# A nanobody against a DUF1236 domain-containing protein

The binder covers a largely nonpolar stretch of loop and helix, edged by polar side chains, on a DUF1236 domain-containing protein from an Alphaproteobacteria bacterium. All structures and binding outcomes here are computed, reflecting how a structure prediction model judges the interface rather than any measurement.

Target: MRAAFSLAGLALLLGPAQAQDTKLTIQPGHGKVIQEYVVTERVQPVTVTIPLEIGATIPDGLKLAPVPLGMVAKVPEVRNYEYFVAGSKVVFVEPYTRKILQIVQ

Starting nanobody: EVQLQESGGGLVQAGGSLRLSCAASGSPISGSDNGWYRQAPGKQREVVAVIFSDGSAFYVDSVKGRFTISRDNAKNTVYLQMNSLKPEDTAVYYCNVEWYDGELRTEWGKGTLVTVSS

This is the structural model for those sequences.
Amino acid sequence: MRAAFSLAGLALLLGPAQAQDTKLTIQPGHGKVIQEYVVTERVQPVTVTIPLEIGATIPDGLKLAPVPLGMVAKVPEVRNYEYFVAGSKVVFVEPYTRKILQIVQ
Amino acid sequence: EVQLQESGGGLVQAGGSLRLSCAASGSPISGSDNGWYRQAPGKQREVVAVIFSDGSAFYVDSVKGRFTISRDNAKNTVYLQMNSLKPEDTAVYYCNVEWYDGELRTEWGKGTLVTVSS
């Protein structure tokens, strides 16, 4: 008896793409909170060679960090994303697609 | 240097309770901030609860009133008490620790699976 292994089970591995945000709205006043946090915590900026704009994809070589727990409490809308600092900009990134959701300057 | 191991996950029926533990080794977690996150299949990882070094706590709205984060510094362990569980709480639960050592440092646990059946 030959077991016919249907490829129907493969659909589970190719199920819905991760439900990913494409835009992030920063609440009024929270941009200043974010900027003060990264200065106070001395977050090290990274050098980037790509244009920084919403929807751009961050290359795999650039290390992203989870939003810090202290920022999560003060700015809950950013809590599930990753981020980096480039120059004076704080850049929030969707962690699975690595696309820029928002830039705070 | 810090290693974290979650435990206490399992299968539970809706309305039930579980207590997750996050045991730290290598360094004390006193003076650190600790978080619990979860990731459901096909979804992004999300923060669930945070306990800060001063003992204050933060909860996301979807778990507020049902989940309680706590820390036992003597056992070097962070807990997540989960009550009134719902199928939508099904996820792998991860803990982390953050501390400042000239820069912000983070370490993550390996995760523990929680399955809530209807």

Numbering is sequential along each chain, with no antibody scheme. Each step alters the current lead, initially the starting nanobody, and only predicted improvements carry forward.

## Step 1

Q: Does L104H increase predicted binding, decrease it or leave it unchanged?

A: It decreases it. Leu104, in the binder's CDR3 loop, rests against target Pro68. With histidine no reliable pose emerges, perhaps because a polar ring suits proline's hydrocarbon surface less well.

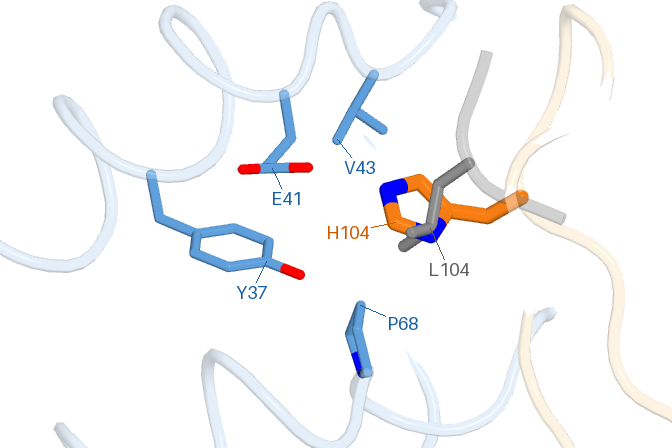
L104H near target Tyr37, Glu41, Val43 and Pro68, with the old side chain gray, the new one orange and target residues blue. Throughout, dashed lines are the polar contacts of just the one model drawn; the text follows the consensus of the predictions, so the two can differ.

## Step 2

Q: Is Y100E a predicted improvement or regression?

A: Neither; it performs on par. CDR3's Tyr100 only grazes target Glu41 and Arg42. Glutamate puts a like charge near Glu41, apparently tolerated at this peripheral position.

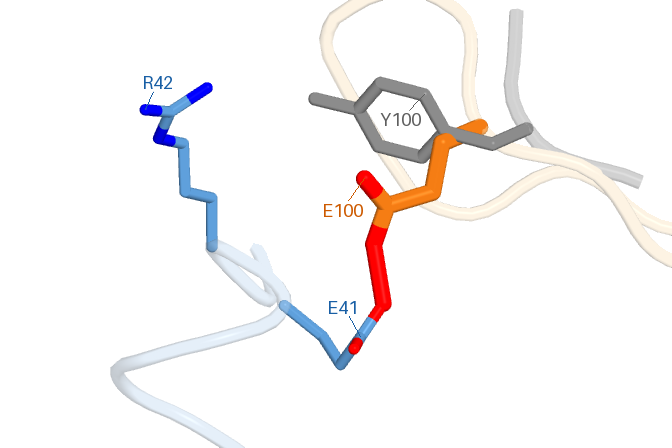
Y100E beside target Glu41 and Arg42.

## Step 3

Q: By your best estimate, does L104V strengthen, weaken or preserve binding?

A: It greatly weakens it, by this estimate. The model cannot place the variant confidently. Valine is nonpolar but shorter than leucine, so reaching target Pro68 may matter too.

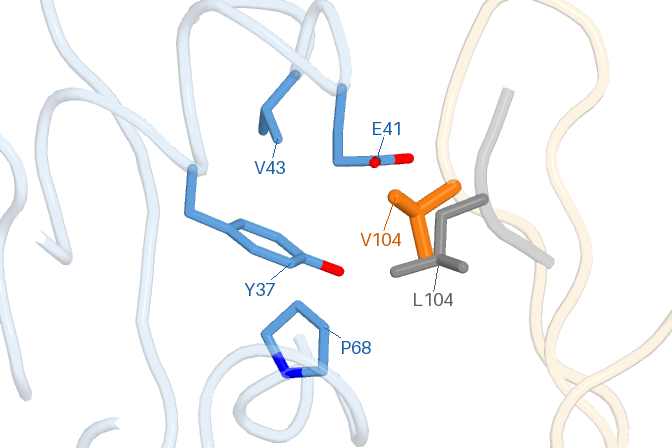
L104V near target Tyr37, Glu41, Val43 and Pro68.

## Step 4

Q: Can I order F58I and expect to keep binding?

A: No, predicted binding drops sharply. CDR2's Phe58 lies against Val72 and Ala73 in the target's helix. Isoleucine leaves the pose uncertain, suggesting that a branched chain substitutes poorly for the broad ring.

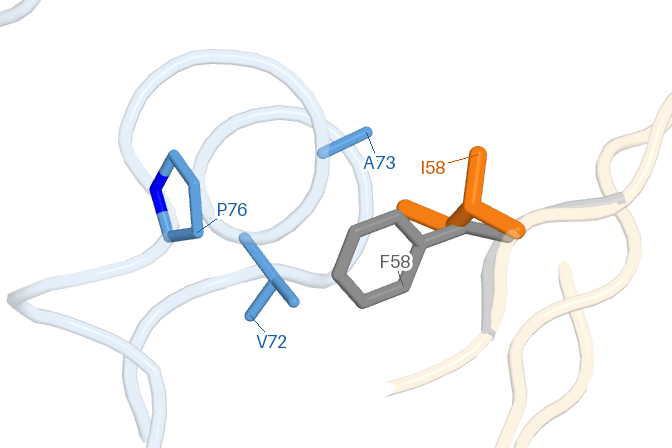
F58I laid onto the earlier pose, with target Val72, Ala73 and Pro76.

## Step 5

Q: How would you classify the predicted effect of F52N on binding?

A: Essentially unchanged. CDR2's Phe52 covers target Leu69, Gly70 and Ala73, which asparagine merely brushes. The pose shifts, and binder Val47 loses its backbone hydrogen bond to target Asn80. Binder Phe58 gains contact with target Pro76 and Arg79, possibly compensating.

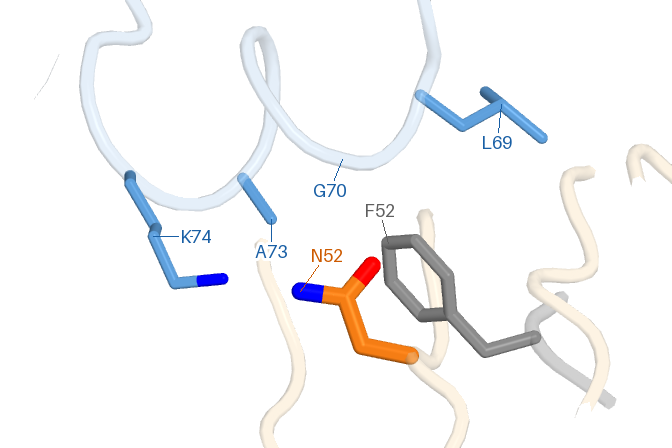
F52N beside target Leu69, Gly70, Ala73 and Lys74.

## Step 6

Q: Does G35T+Y100H+L104I come out ahead of the current lead or behind it?

A: Far behind in predicted binding, with no dependable pose. In the lead, CDR1's Gly35 skims target Leu69, Tyr100 is peripheral and Leu104 meets target Pro68. Crowding at 35 or altered branching at 104 could be responsible, but neither is isolated.

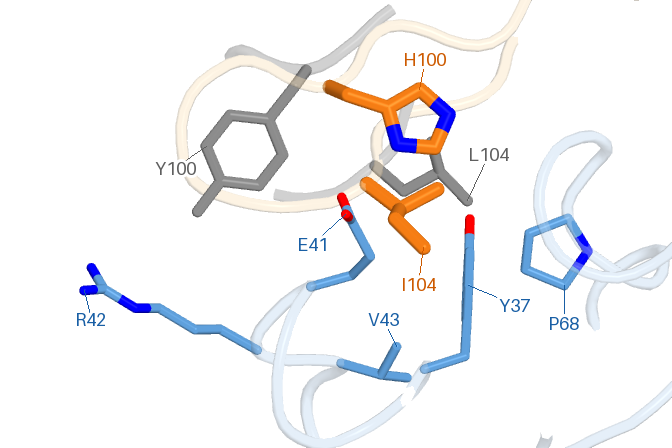
L104I and Y100H near target Tyr37, Glu41, Arg42, Val43 and Pro68.

## Step 7

Q: What is your estimate for binding with V50F?

A: Much weaker, by this estimate. CDR2's Val50 sits against target Leu69. With phenylalanine the model finds no convincing arrangement, plausibly because the ring overfills a snug space.

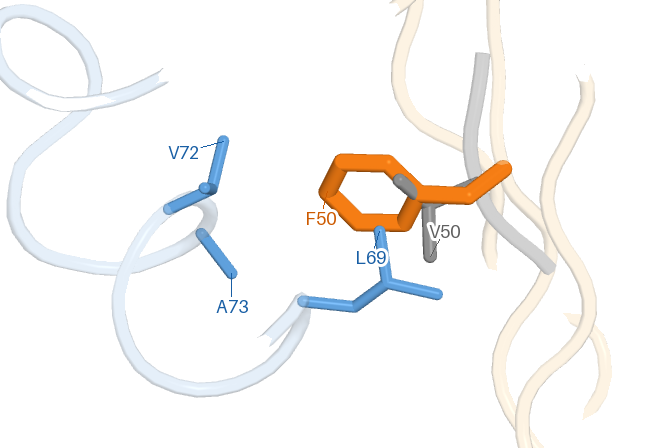
V50F beside target Leu69, Val72 and Ala73.

## Step 8

Q: Can I order D33I+N34W+F52Y without worrying about binding?

A: No, binding is predicted to drop. Binder Asp33 and Phe52 contact target Leu69, while Asn34 grazes it. The variant has no trustworthy pose; added bulk around that leucine is a possible cause.

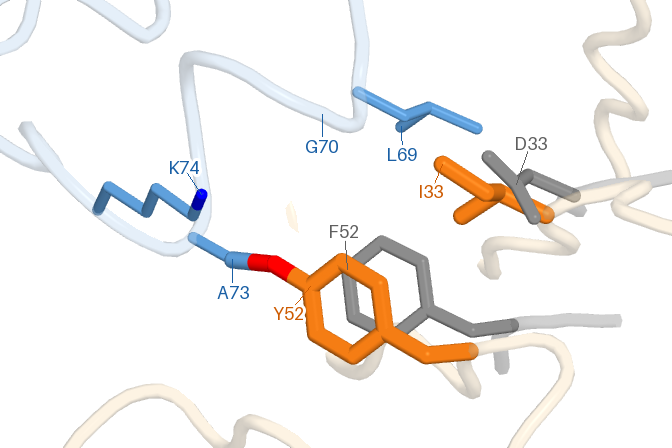
F52Y and D33I beside target Leu69, Gly70, Ala73 and Lys74.

## Step 9

Q: Is predicted binding increased, decreased or unchanged by V50R+F58M+Y100H?

A: Greatly decreased, and the pose is unresolved. Arginine brings a long, charged chain to where Val50 meets target Leu69, and methionine removes the ring against target Val72 and Ala73. Either could hurt, and the peripheral histidine's share is unknown.

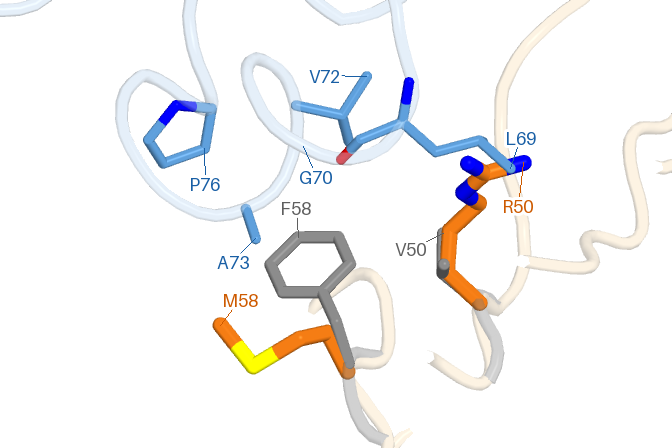
F58M and V50R laid onto the earlier pose, with target Leu69, Gly70, Val72, Ala73 and Pro76.

## Step 10

Q: Is F58D an improvement or a regression in the model?

A: A large predicted regression, without a reliable pose. Aspartate offers a small, charged group to nonpolar target Val72 and Ala73. As with isoleucine, losing phenylalanine's broad surface probably matters.

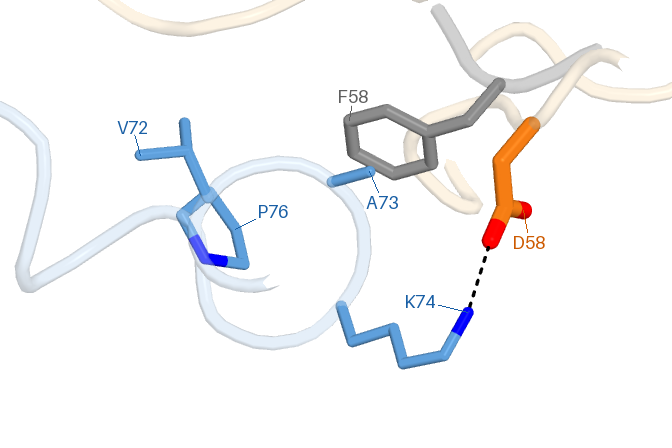
F58D near target Val72, Ala73, Lys74 and Pro76.

## Step 11

Q: Would you estimate that D33R+G35W+F58Y strengthens, weakens or preserves binding?

A: It greatly weakens it, by this estimate, and placement becomes uncertain. Two large side chains replace small CDR1 residues beside target Leu69 and may crowd it. Tyrosine keeps a ring at binder position 58, but cannot be judged separately.

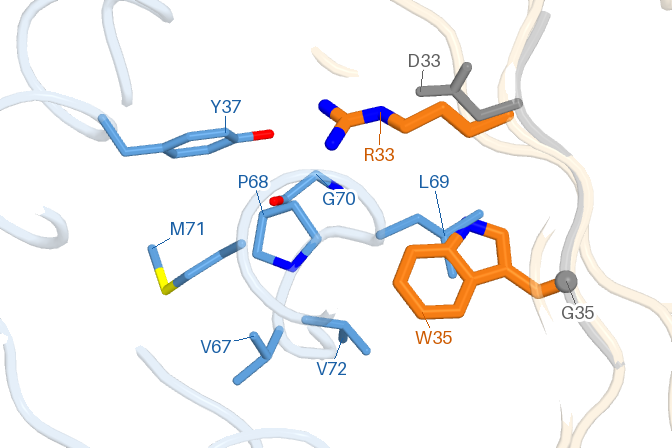
D33R and G35W laid onto the earlier pose, with target Tyr37 and Val67 through Val72.

## Step 12

Q: Should binding hold if I order D33P+F52I+L104F?

A: No, it is predicted to fall. Binder Pro33 keeps target Leu69 and adds Gly70, and the shifted pose brings binder Phe58 against target Pro76. However, Ile52 loses Leu69 and only skims the helix, while Phe104 hardly reaches target Pro68. These losses may outweigh the gains.

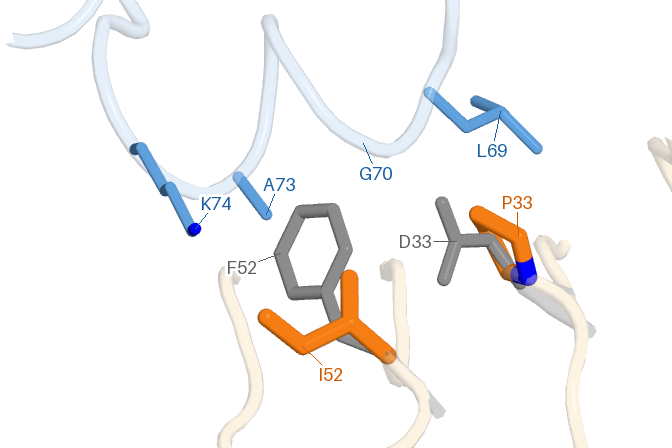
F52I and D33P, the old binder laid onto the new pose, with target Leu69, Gly70, Ala73 and Lys74.

## Step 13

Q: How does N34M classify for predicted binding?

A: Increased, and this variant becomes the current lead. Asparagine and methionine both just graze target Leu69 from CDR1, so the contacts do not explain the gain.

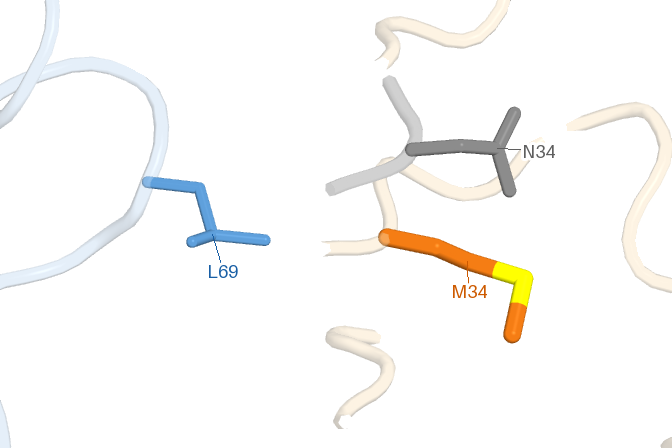
N34M near target Leu69.

## Step 14

Q: Is T106R a predicted improvement or regression over the current lead?

A: A regression. CDR3's Thr106 lightly touches target Pro66, whereas arginine presses against it and hydrogen-bonds to its backbone. The pose shifts, and binder Phe58 reaches target Pro76. These added contacts leave the decline unexplained.

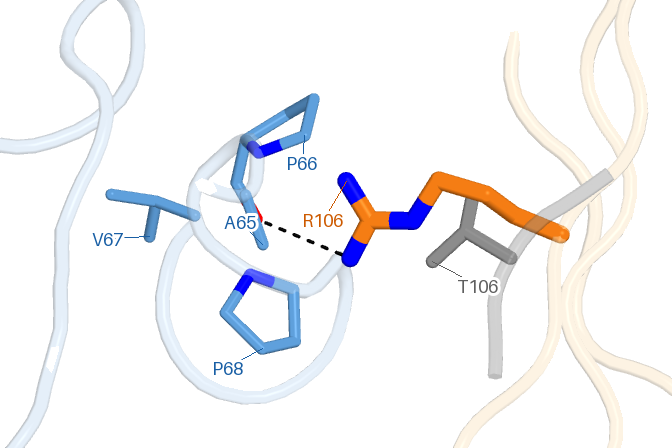
T106R beside target Ala65, Pro66, Val67 and Pro68.

## Step 15

Q: What is your best estimate for D54G+E98Q+T106S?

A: Binding strengthens, by this estimate, and all three join Met34 in the current lead. CDR3's Gln98 keeps glutamate's contacts with target Pro68 and Leu69, including the hydrogen bond to Leu69's backbone, and adds one to Val67's backbone. An amide can donate as well as accept hydrogen bonds, which may explain this. Binder Ser106 settles against target Pro66, while position 54 has no steady contact before or after.

As the pose shifts, binder Gln44 gains a hydrogen bond to target Arg79, and binder Arg45's backbone bonds to Arg79 and Asn80. Binder Val47 loses those two partners, and Phe52 leaves target Ala73. No substitution can be credited alone.

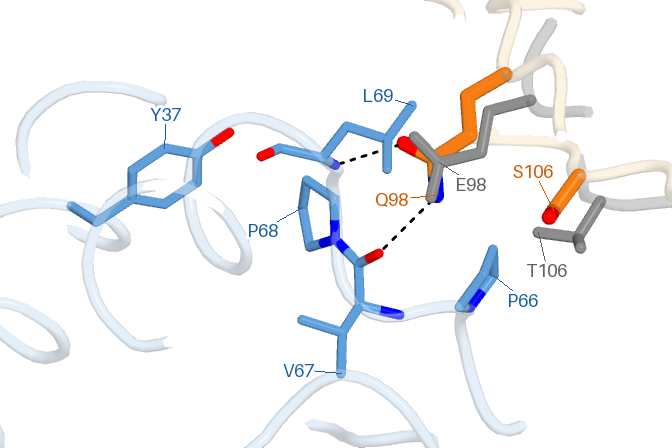
E98Q and T106S with target Tyr37, Pro66, Val67, Pro68 and Leu69.

## Step 16

Q: Can I order M34D and expect to keep binding?

A: Yes, predicted binding improves, and Asp34 enters the current lead. The pose shifts, but aspartate, like methionine, only brushes target Leu69. Direct contact does not account for the benefit.

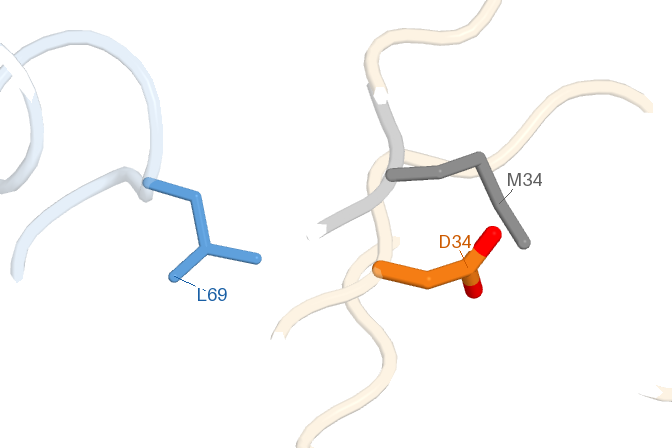
M34D near target Leu69.

## Step 17

Q: Does D34N+F52N+F58I raise, lower or maintain predicted binding?

A: It lowers it greatly. In a shifted pose, binder Asn34 still grazes target Leu69 and Ile58 retains target Ala73, but Asn52 loses Phe52's hold on Leu69 and Gly70. Phe58 may have compensated for F52N earlier and is now absent, though reverting position 34 could also contribute.

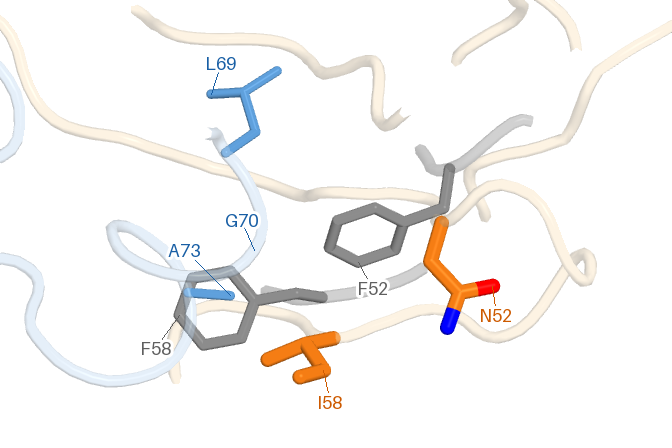
F52N and F58I with target Leu69, Gly70 and Ala73.

## Step 18

Q: Is Q98R an improvement or a regression in predicted binding?

A: A large regression, with no credible pose. Binder Gln98 hydrogen-bonds to the backbone of target Val67 and Leu69. Arginine is longer and positively charged, and probably cannot reproduce that fit.

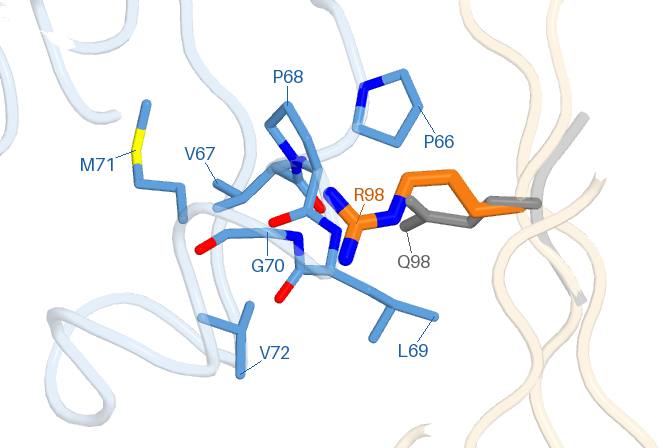
Q98R laid onto the earlier pose, with target Pro66 through Val72.

## The resulting design

The best design comes from step 16 and carries N34D+D54G+E98Q+T106S. Its predicted binding is far better than the start's, with a confidently modelled interface.

Final nanobody: EVQLQESGGGLVQAGGSLRLSCAASGSPISGSDDGWYRQAPGKQREVVAVIFSGGSAFYVDSVKGRFTISRDNAKNTVYLQMNSLKPEDTAVYYCNVQWYDGELRSEWGKGTLVTVSS

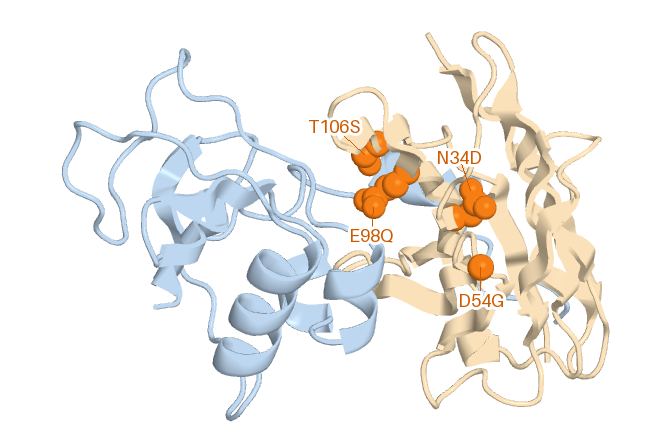
The final complex, with the target pale blue, the binder pale orange and side chains that differ from the start as orange spheres.

## What this target wants

The predictions favor a close fit around target Leu69, supplied by binder Asp33, Tyr37, Val50, Phe52 and Gln98. They favor compact valine at 50, phenylalanine at 58 against the target's helix, and leucine at 104 against target Pro66 and Pro68. Glutamine at 98 reads the target's backbone and serine at 106 meets Pro66, though both were tested only together with Gly54. Aspartate does best of the residues tried at 34, for unclear reasons.

Polar contacts complete the modelled interface: binder Gln44 with target Asp21 and Arg79, Arg45 with Arg79 and Asn80, and Glu103 in a salt bridge with target Lys63.

Binder positions 52 and 100 each tolerate a polar substitution in the starting design. The predictions argue against bulk at 50, arginine at 98 or 106, and replacing Phe58 or Leu104, even with the nonpolar alternatives tried.